# An antibody Fv against a phage DNA-binding protein

The target is a DNA-binding protein from an uncultured Caudovirales phage: MISLDAKRIVKRFGGRIELWRRLSANGQHISVKTIEKWMERNSIPSARLLILMDLAKKEKLPLDLDEYTIKSK

The starting Fv, numbered sequentially along each chain: VH: EVQLVESGGDLVKPGGSLKLSCAASGFTVESYDMSWVRQTPDKRLEWVATISDSSSFIYYPDSVKGRFTISRDNAKNTLYLQMSSLKSEDSAMYYCARESKSYDIPFAYWGQGTLVTVSA VL: DIVMTQSPSSLTVTAGEKVTMSCTSSQSLRDTDDGKDQLTWYQQKPGQPPKVLIYWASTRASGVPDRFTGSGSGTDFTLTISSVQAEDLAVYYCQNLFSYQLTFGGGTKLELK

Predicted structure:
Amino acid sequence: MISLDAKRIVKRFGGRIELWRRLSANGQHISVKTIEKWMERNSIPSARLLILMDLAKKEKLPLDLDEYTIKSK
Amino acid sequence: EVQLVESGGDLVKPGGSLKLSCAASGFTVESYDMSWVRQTPDKRLEWVATISDSSSFIYYPDSVKGRFTISRDNAKNTLYLQMSSLKSEDSAMYYCARESKSYDIPFAYWGQGTLVTVSA
Amino acid sequence: DIVMTQSPSSLTVTAGEKVTMSCTSSQSLRDTDDGKDQLTWYQQKPGQPPKVLIYWASTRASGVPDRFTGSGSGTDFTLTISSVQAEDLAVYYCQNLFSYQLTFGGGTKLELK
């Protein structure tokens, strides 16, 4: 089973509220509860993950998914 | 059966402090997001604080941030609200609330409330 | 902050009448990931804490009679009681669950003539 360490990704963006503000400013209309579900489930929808990678690239701190990959049996 | 019983409400002077308690039964407080919601004398409802099931996330509205602290004691199965620098606008019935089992409803179960009055 | 506005502030009705009340939000409450409107309706009878009636704008909570219907989406929401009964006399609140600040509407008080 491969999943994402969504908590660490969210923390990298300054926490769930700061990430929610950034996503809203990028035109992503999702609730804070949705971000909390990503963290709980260690899963981010691919469309949202691509936006996070683009945001990180624009801020010159590229998101390396290998650093945030969780493997379980 | 889920039960929530608030206590600790009192008459206090502005600038004072008060600690509210919410004794829970029928579930463990560490398993659910727990919240405080208040109802002011004009019947308006205001969310006041939430502590997540792992205590990893604690939330306050700007109106109480820095003055109120939510906490829980898992051994006593009790939720707390420590209030300080109290103002007259903090006068309200304070309710303890628990989210639904499906997590879709943050205020699915409510206690009967405890009354806080802040008056000179 | 998302501002929740309810209207009217009070209604006086005769038993058996149809009642409609409005809740509007300053921003859309629709989460584009799950497609659900993050809006909850509460009923509060005198001397009691609030009770959930409807969540996700239109889903009735367990035990809520069919006469209660939630509708609307985005920013405009409606609670309808198809035939008011005496036990429905209460204050009704809507609440935003989209933002971290969980704001409530000011309430609509339902009274019997």

All structures and binding outcomes here are computer predictions, not measurements.

## The light-chain loops L1 and L3

What happens when light-chain D33A is paired with light-chain S99V?

The pair is predicted to be harmful. Alanine cannot keep the aspartate's salt bridge to target R48, and valine adds bulk beside target W20. Either could matter, but the variant cannot be placed reliably, so its contacts are unknown.

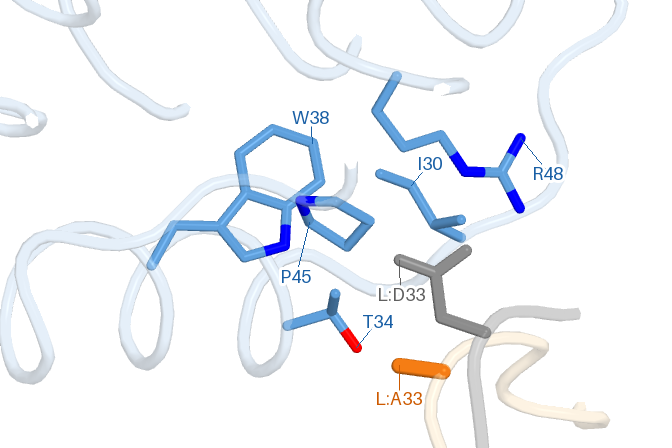
Light-chain D33A, overlaid on the earlier pose, with the old side chain gray, the new one orange and target residues, including T34 and R48, blue. Here and below, any dashes link polar atoms that lie close in one sampled model; the discussion ignores those that don't recur across predictions.

How do light-chain D33T and F98N fare?

They are expected to hurt, and no dependable structure emerges. The charge facing target R48 disappears again, along with a ring that rests against target W20, H29, I30 and S31.

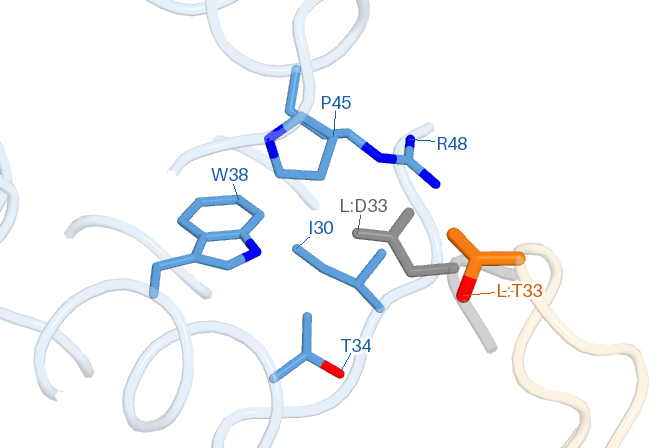
Light-chain D33T, overlaid on the earlier pose near target I30, T34 and R48.

What about light-chain D31P with S99T?

This round is also predicted to be harmful, with an uncertain binding mode. The aspartate hydrogen-bonds to target S31 and T34, which proline's side chain cannot do, while threonine may crowd target W20. The starting design remains the incumbent.

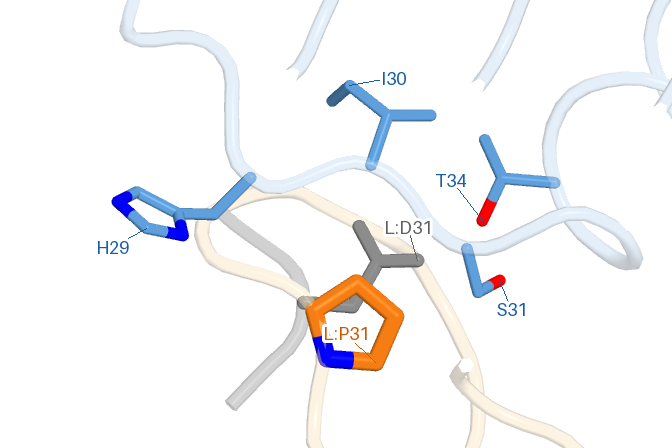
Light-chain D31P beside target I30, S31 and T34.

What comes of light-chain R30Y and D34Q?

These swaps are expected to help, and the variant becomes the incumbent. The aspartate has no steady partner, whereas the longer, neutral glutamine hydrogen-bonds to target S31 and T34, a plausible source of the gain. Tyrosine, like arginine, only grazes target H29.

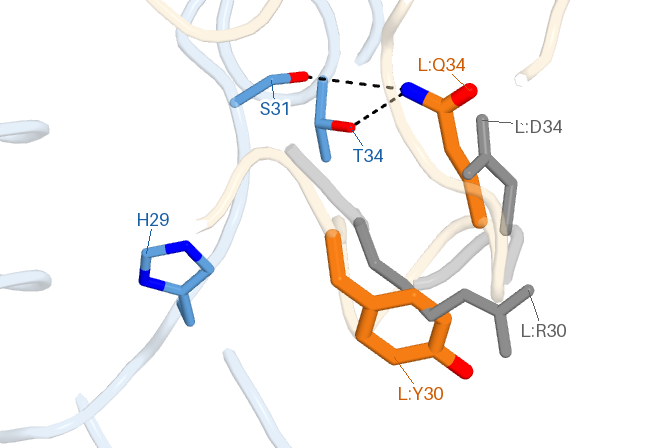
Light-chain R30Y and D34Q with target H29, S31 and T34.

Where do light-chain T32L and F98Y lead?

They are predicted to be very harmful, leaving no trustworthy placement. Threonine hydrogen-bonds to target H29 and R48, and leucine lacks its polar hydroxyl. Tyrosine adds a hydroxyl to a ring already nestled against target W20 and I30, where room may be scarce.

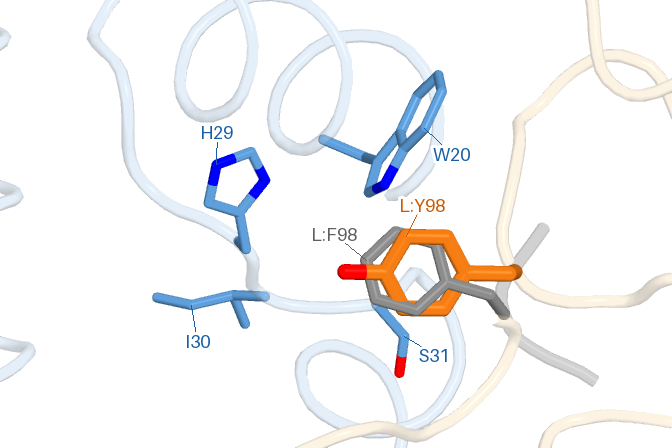
Light-chain F98Y among target W20, H29, I30 and S31.

## The heavy-chain loops and their light-chain neighbors

What is the effect of heavy-chain I58P with light-chain Y100N?

The combination is expected to hurt badly, and its contacts cannot be assigned. Asparagine probably cannot replace a tyrosine that lies against target I17 and W20 and hydrogen-bonds to target R21. The isoleucine makes no lasting contact, but proline could distort its loop.

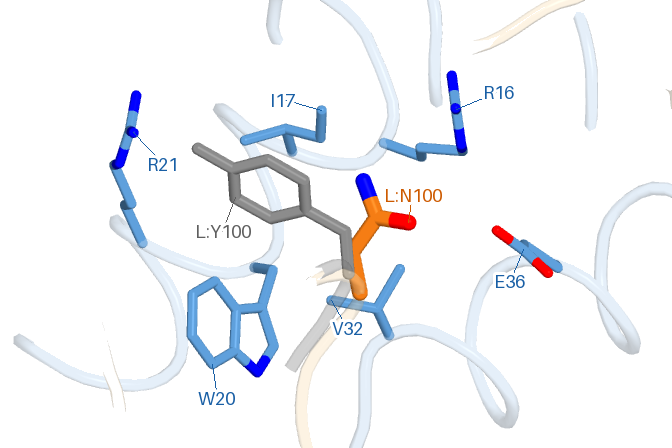
Light-chain Y100N, overlaid on the earlier pose near target I17, W20 and R21.

How does heavy-chain D33N do alongside light-chain Y30T?

This round is predicted to be very harmful and yields no reliable complex. The old contacts do not explain it: the aspartate sits near a like charge, target E36, and the tyrosine only brushes target H29.

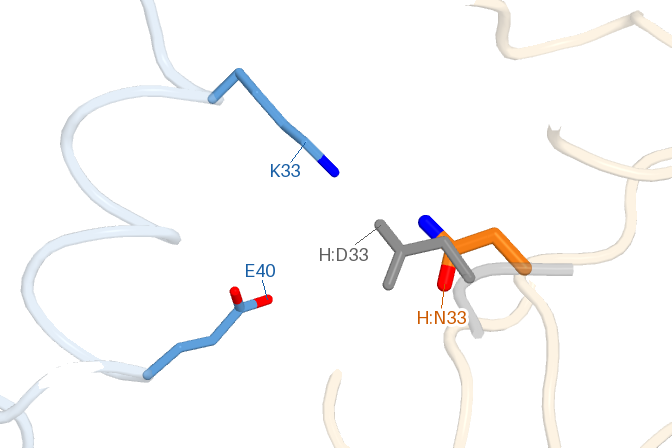
Heavy-chain D33N with target K33 and E40.

What if light-chain D33W accompanies light-chain F98H?

Together they are expected to hurt greatly, with the binding mode unresolved. Tryptophan puts uncharged bulk where aspartate pairs with target R48. Histidine is more polar than phenylalanine and probably suits the patch around target W20 less well.

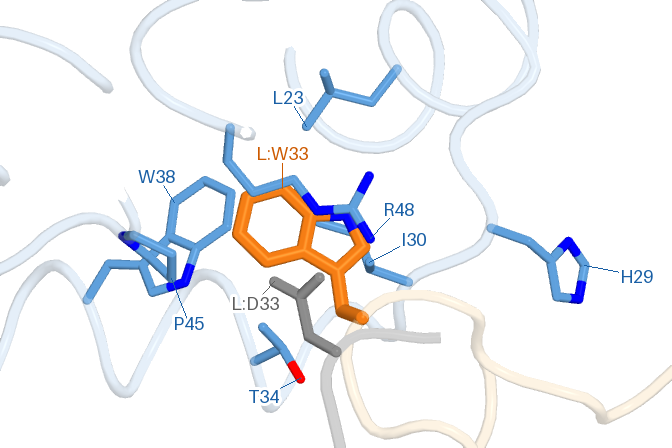
Light-chain D33W, overlaid on the earlier pose near target T34, W38 and R48.

How do heavy-chain Y103E and light-chain D33S compare with the incumbent?

They are predicted to be harmful. Serine still touches target I30 and R48 but loses the salt bridge and the contact with target T34, suggesting that touching the arginine is not enough. The heavy-chain swap gives up a faint contact with target K33, and light-chain Y100 loses its hydrogen bond to target R21.

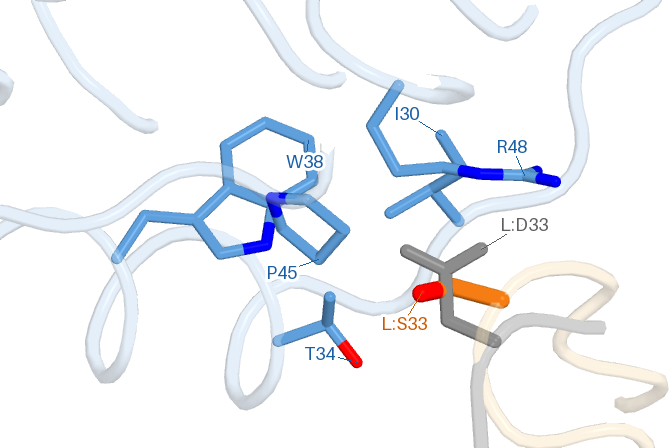
Light-chain D33S beside target I30, T34 and R48.

What do light-chain T32D and S99G bring?

The pair is predicted to be helpful and is carried forward. Aspartate keeps the backbone-to-backbone hydrogen bond with target H29 and now leans on that residue, although threonine's other hydrogen bonds vanish. Glycine only skims target W20 and V32, perhaps letting the loop settle. Heavy-chain D33 also no longer sits close to target E36.

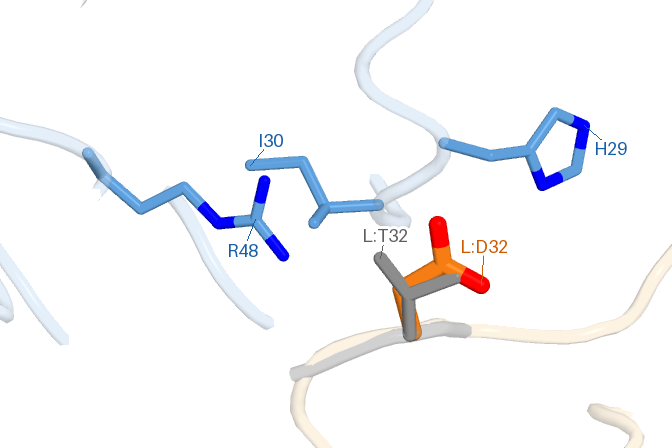
Light-chain T32D with target H29, I30 and R48.

What follows from light-chain Y30T plus Y100V?

These swaps are expected to hurt severely, and the variant finds no convincing position. In the incumbent, light-chain Y30 hydrogen-bonds through its backbone to target H29, and light-chain Y100 rests on target I17. Valine may lack the reach, though Y30T has now appeared in two large setbacks and could contribute.

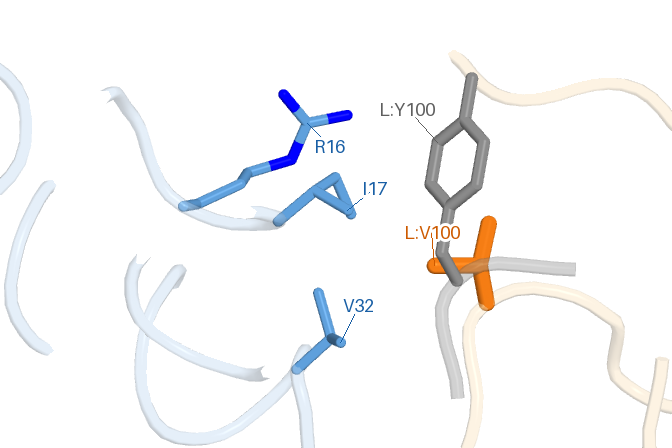
Light-chain Y100V near target R16, I17 and V32.

## Around target R48, H29 and R16

How does the design respond to heavy-chain Y59I and light-chain D33E?

They are expected to help, and both join the incumbent. Glutamate keeps the salt bridge to target R48, reaches target P45 and W38, and hydrogen-bonds to the latter. That extra length probably outweighs the heavy-chain losses, where isoleucine gives up a hydrogen bond to target E36 and most contact with target R16.

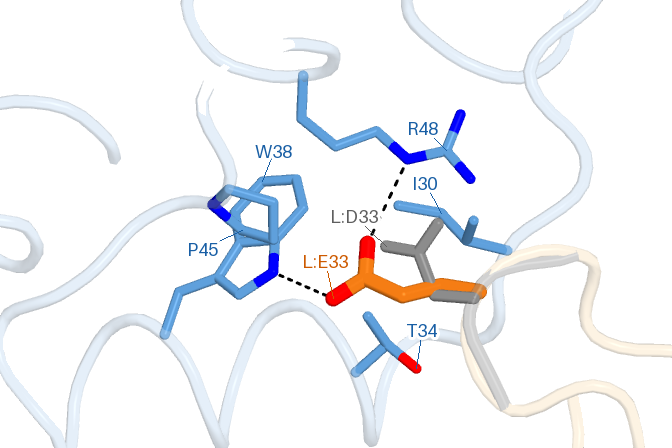
Light-chain D33E among target T34, W38, P45 and R48.

What about light-chain Q34Y together with F98V?

This round is predicted to be very harmful, with no dependable structure. Tyrosine may not reproduce glutamine's hydrogen bond to target T34, and valine is probably too small to span target W20, H29, I30 and S31.

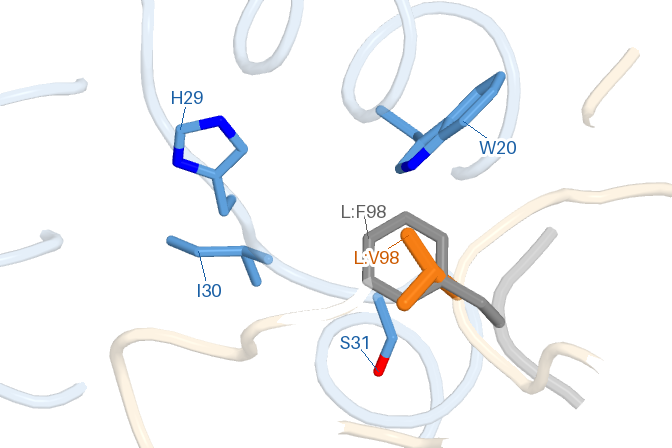
Light-chain F98V with target W20, H29, I30 and S31.

Where do heavy-chain D33G and light-chain S28T leave the design?

They are expected to hurt. In this incumbent the aspartate forms a salt bridge with target K33, despite lying near target E40, whereas glycine holds no steady contact. Threonine still touches target H29 but lacks serine's backbone hydrogen bond. Either loss could be responsible.

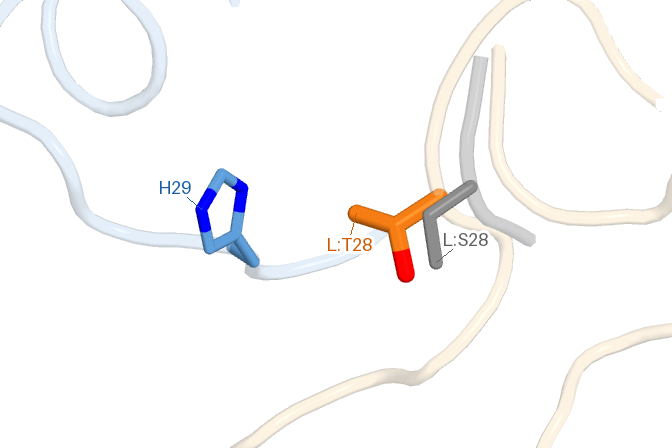
Light-chain S28T beside target H29.

What results from light-chain E33F and G99A?

The pair is predicted to be very harmful, and its placement is uncertain. Phenylalanine can supply neither the salt bridge to target R48 nor glutamate's hydrogen bond to target W38. Alanine restores a little bulk near target W20.

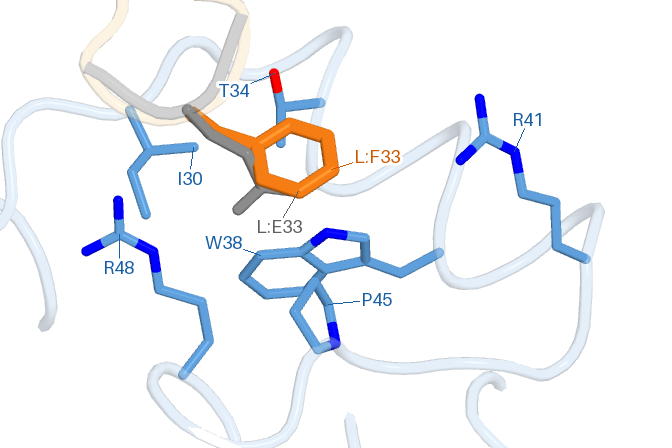
Light-chain E33F among target W38, P45 and R48.

How do heavy-chain F57E and light-chain L97S perform?

They are predicted to be helpful and enter the incumbent. Phenylalanine lies against target R16 and E40, while glutamate touches target G15, forms a salt bridge with target R16 and hydrogen-bonds to that arginine's backbone, apparently a better charge match. Serine trades leucine's glancing contact with target S31 for packing against target K33. Heavy-chain D33 and D53 also gain salt bridges to target R16 and K7, respectively.

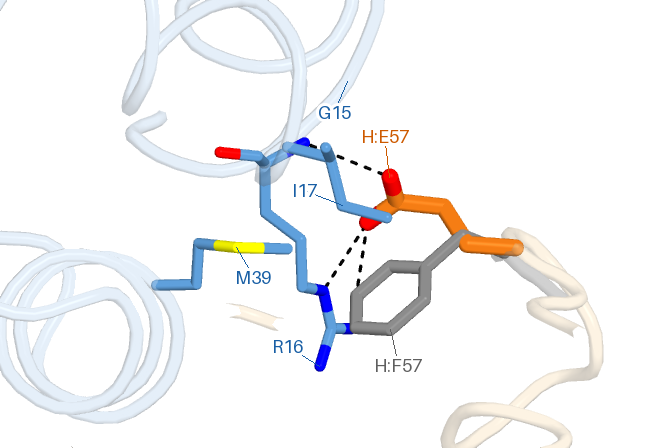
Heavy-chain F57E near target G15 and R16, with the old binder overlaid on the new pose.

What happens with heavy-chain I59Y and light-chain Y100D?

The swaps are predicted to be harmless but bring no clear gain, so the incumbent stays. Both positions still touch target I17. Tyrosine adds a hydrogen bond to the backbone of target R16, while aspartate meets target W20 and forms a salt bridge with target R21. Lost heavy-chain bonds to target K7, K33 and K37 may cancel these gains.

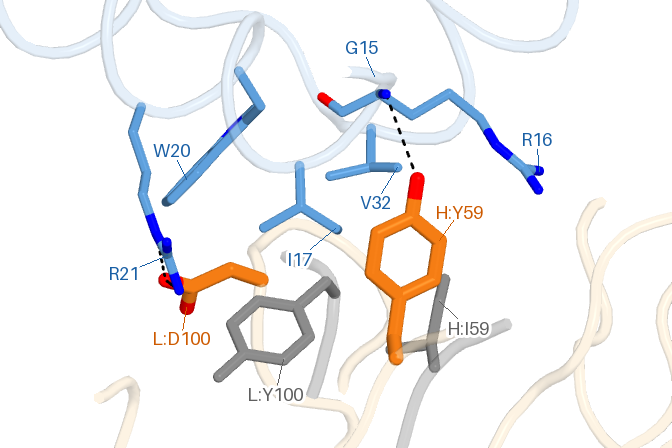
Heavy-chain I59Y and light-chain Y100D with target R16, I17, W20 and R21.

## The whole interface

The best design carries heavy-chain F57E and Y59I with light-chain R30Y, T32D, D33E, D34Q, L97S and S99G. It is predicted to bind far better than the start, with a confidently modelled interface.

Its sequence: VH: EVQLVESGGDLVKPGGSLKLSCAASGFTVESYDMSWVRQTPDKRLEWVATISDSSSEIIYPDSVKGRFTISRDNAKNTLYLQMSSLKSEDSAMYYCARESKSYDIPFAYWGQGTLVTVSA VL: DIVMTQSPSSLTVTAGEKVTMSCTSSQSLYDDEQGKDQLTWYQQKPGQPPKVLIYWASTRASGVPDRFTGSGSGTDFTLTISSVQAEDLAVYYCQNSFGYQLTFGGGTKLELK

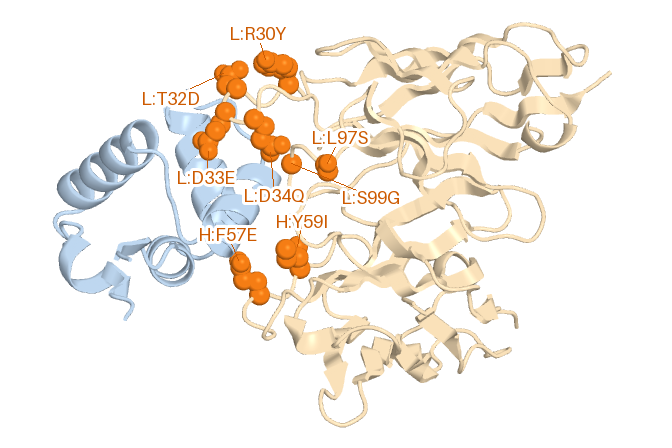
The final complex, with the target pale blue, the binder pale orange and side chains that differ from the start as orange spheres.

Because every swap comes paired with another, preferences at single positions are inferences. The predictions favor acids facing the target's basic residues: light-chain E33 at target R48, and heavy-chain D53, E99 and D104 at target K7, K33 and K37, respectively. Heavy-chain D33 and E57 share target R16.

Around the target's H29 to S31 loop, they favor an unmodified phenyl ring at light-chain 98, polar light-chain D31 and Q34 bonding to target T34, and backbone hydrogen bonds from light-chain S28, Y30 and D32 to target H29. Light-chain 99 does best small. Light-chain 100 covers target I17 with tyrosine, though aspartate appears tolerated alongside heavy-chain I59Y.

The predictions disfavor removing the acid at position 33 of either chain, replacing light-chain F98, enlarging light-chain 99, or placing threonine at light-chain 30 or proline at light-chain 31.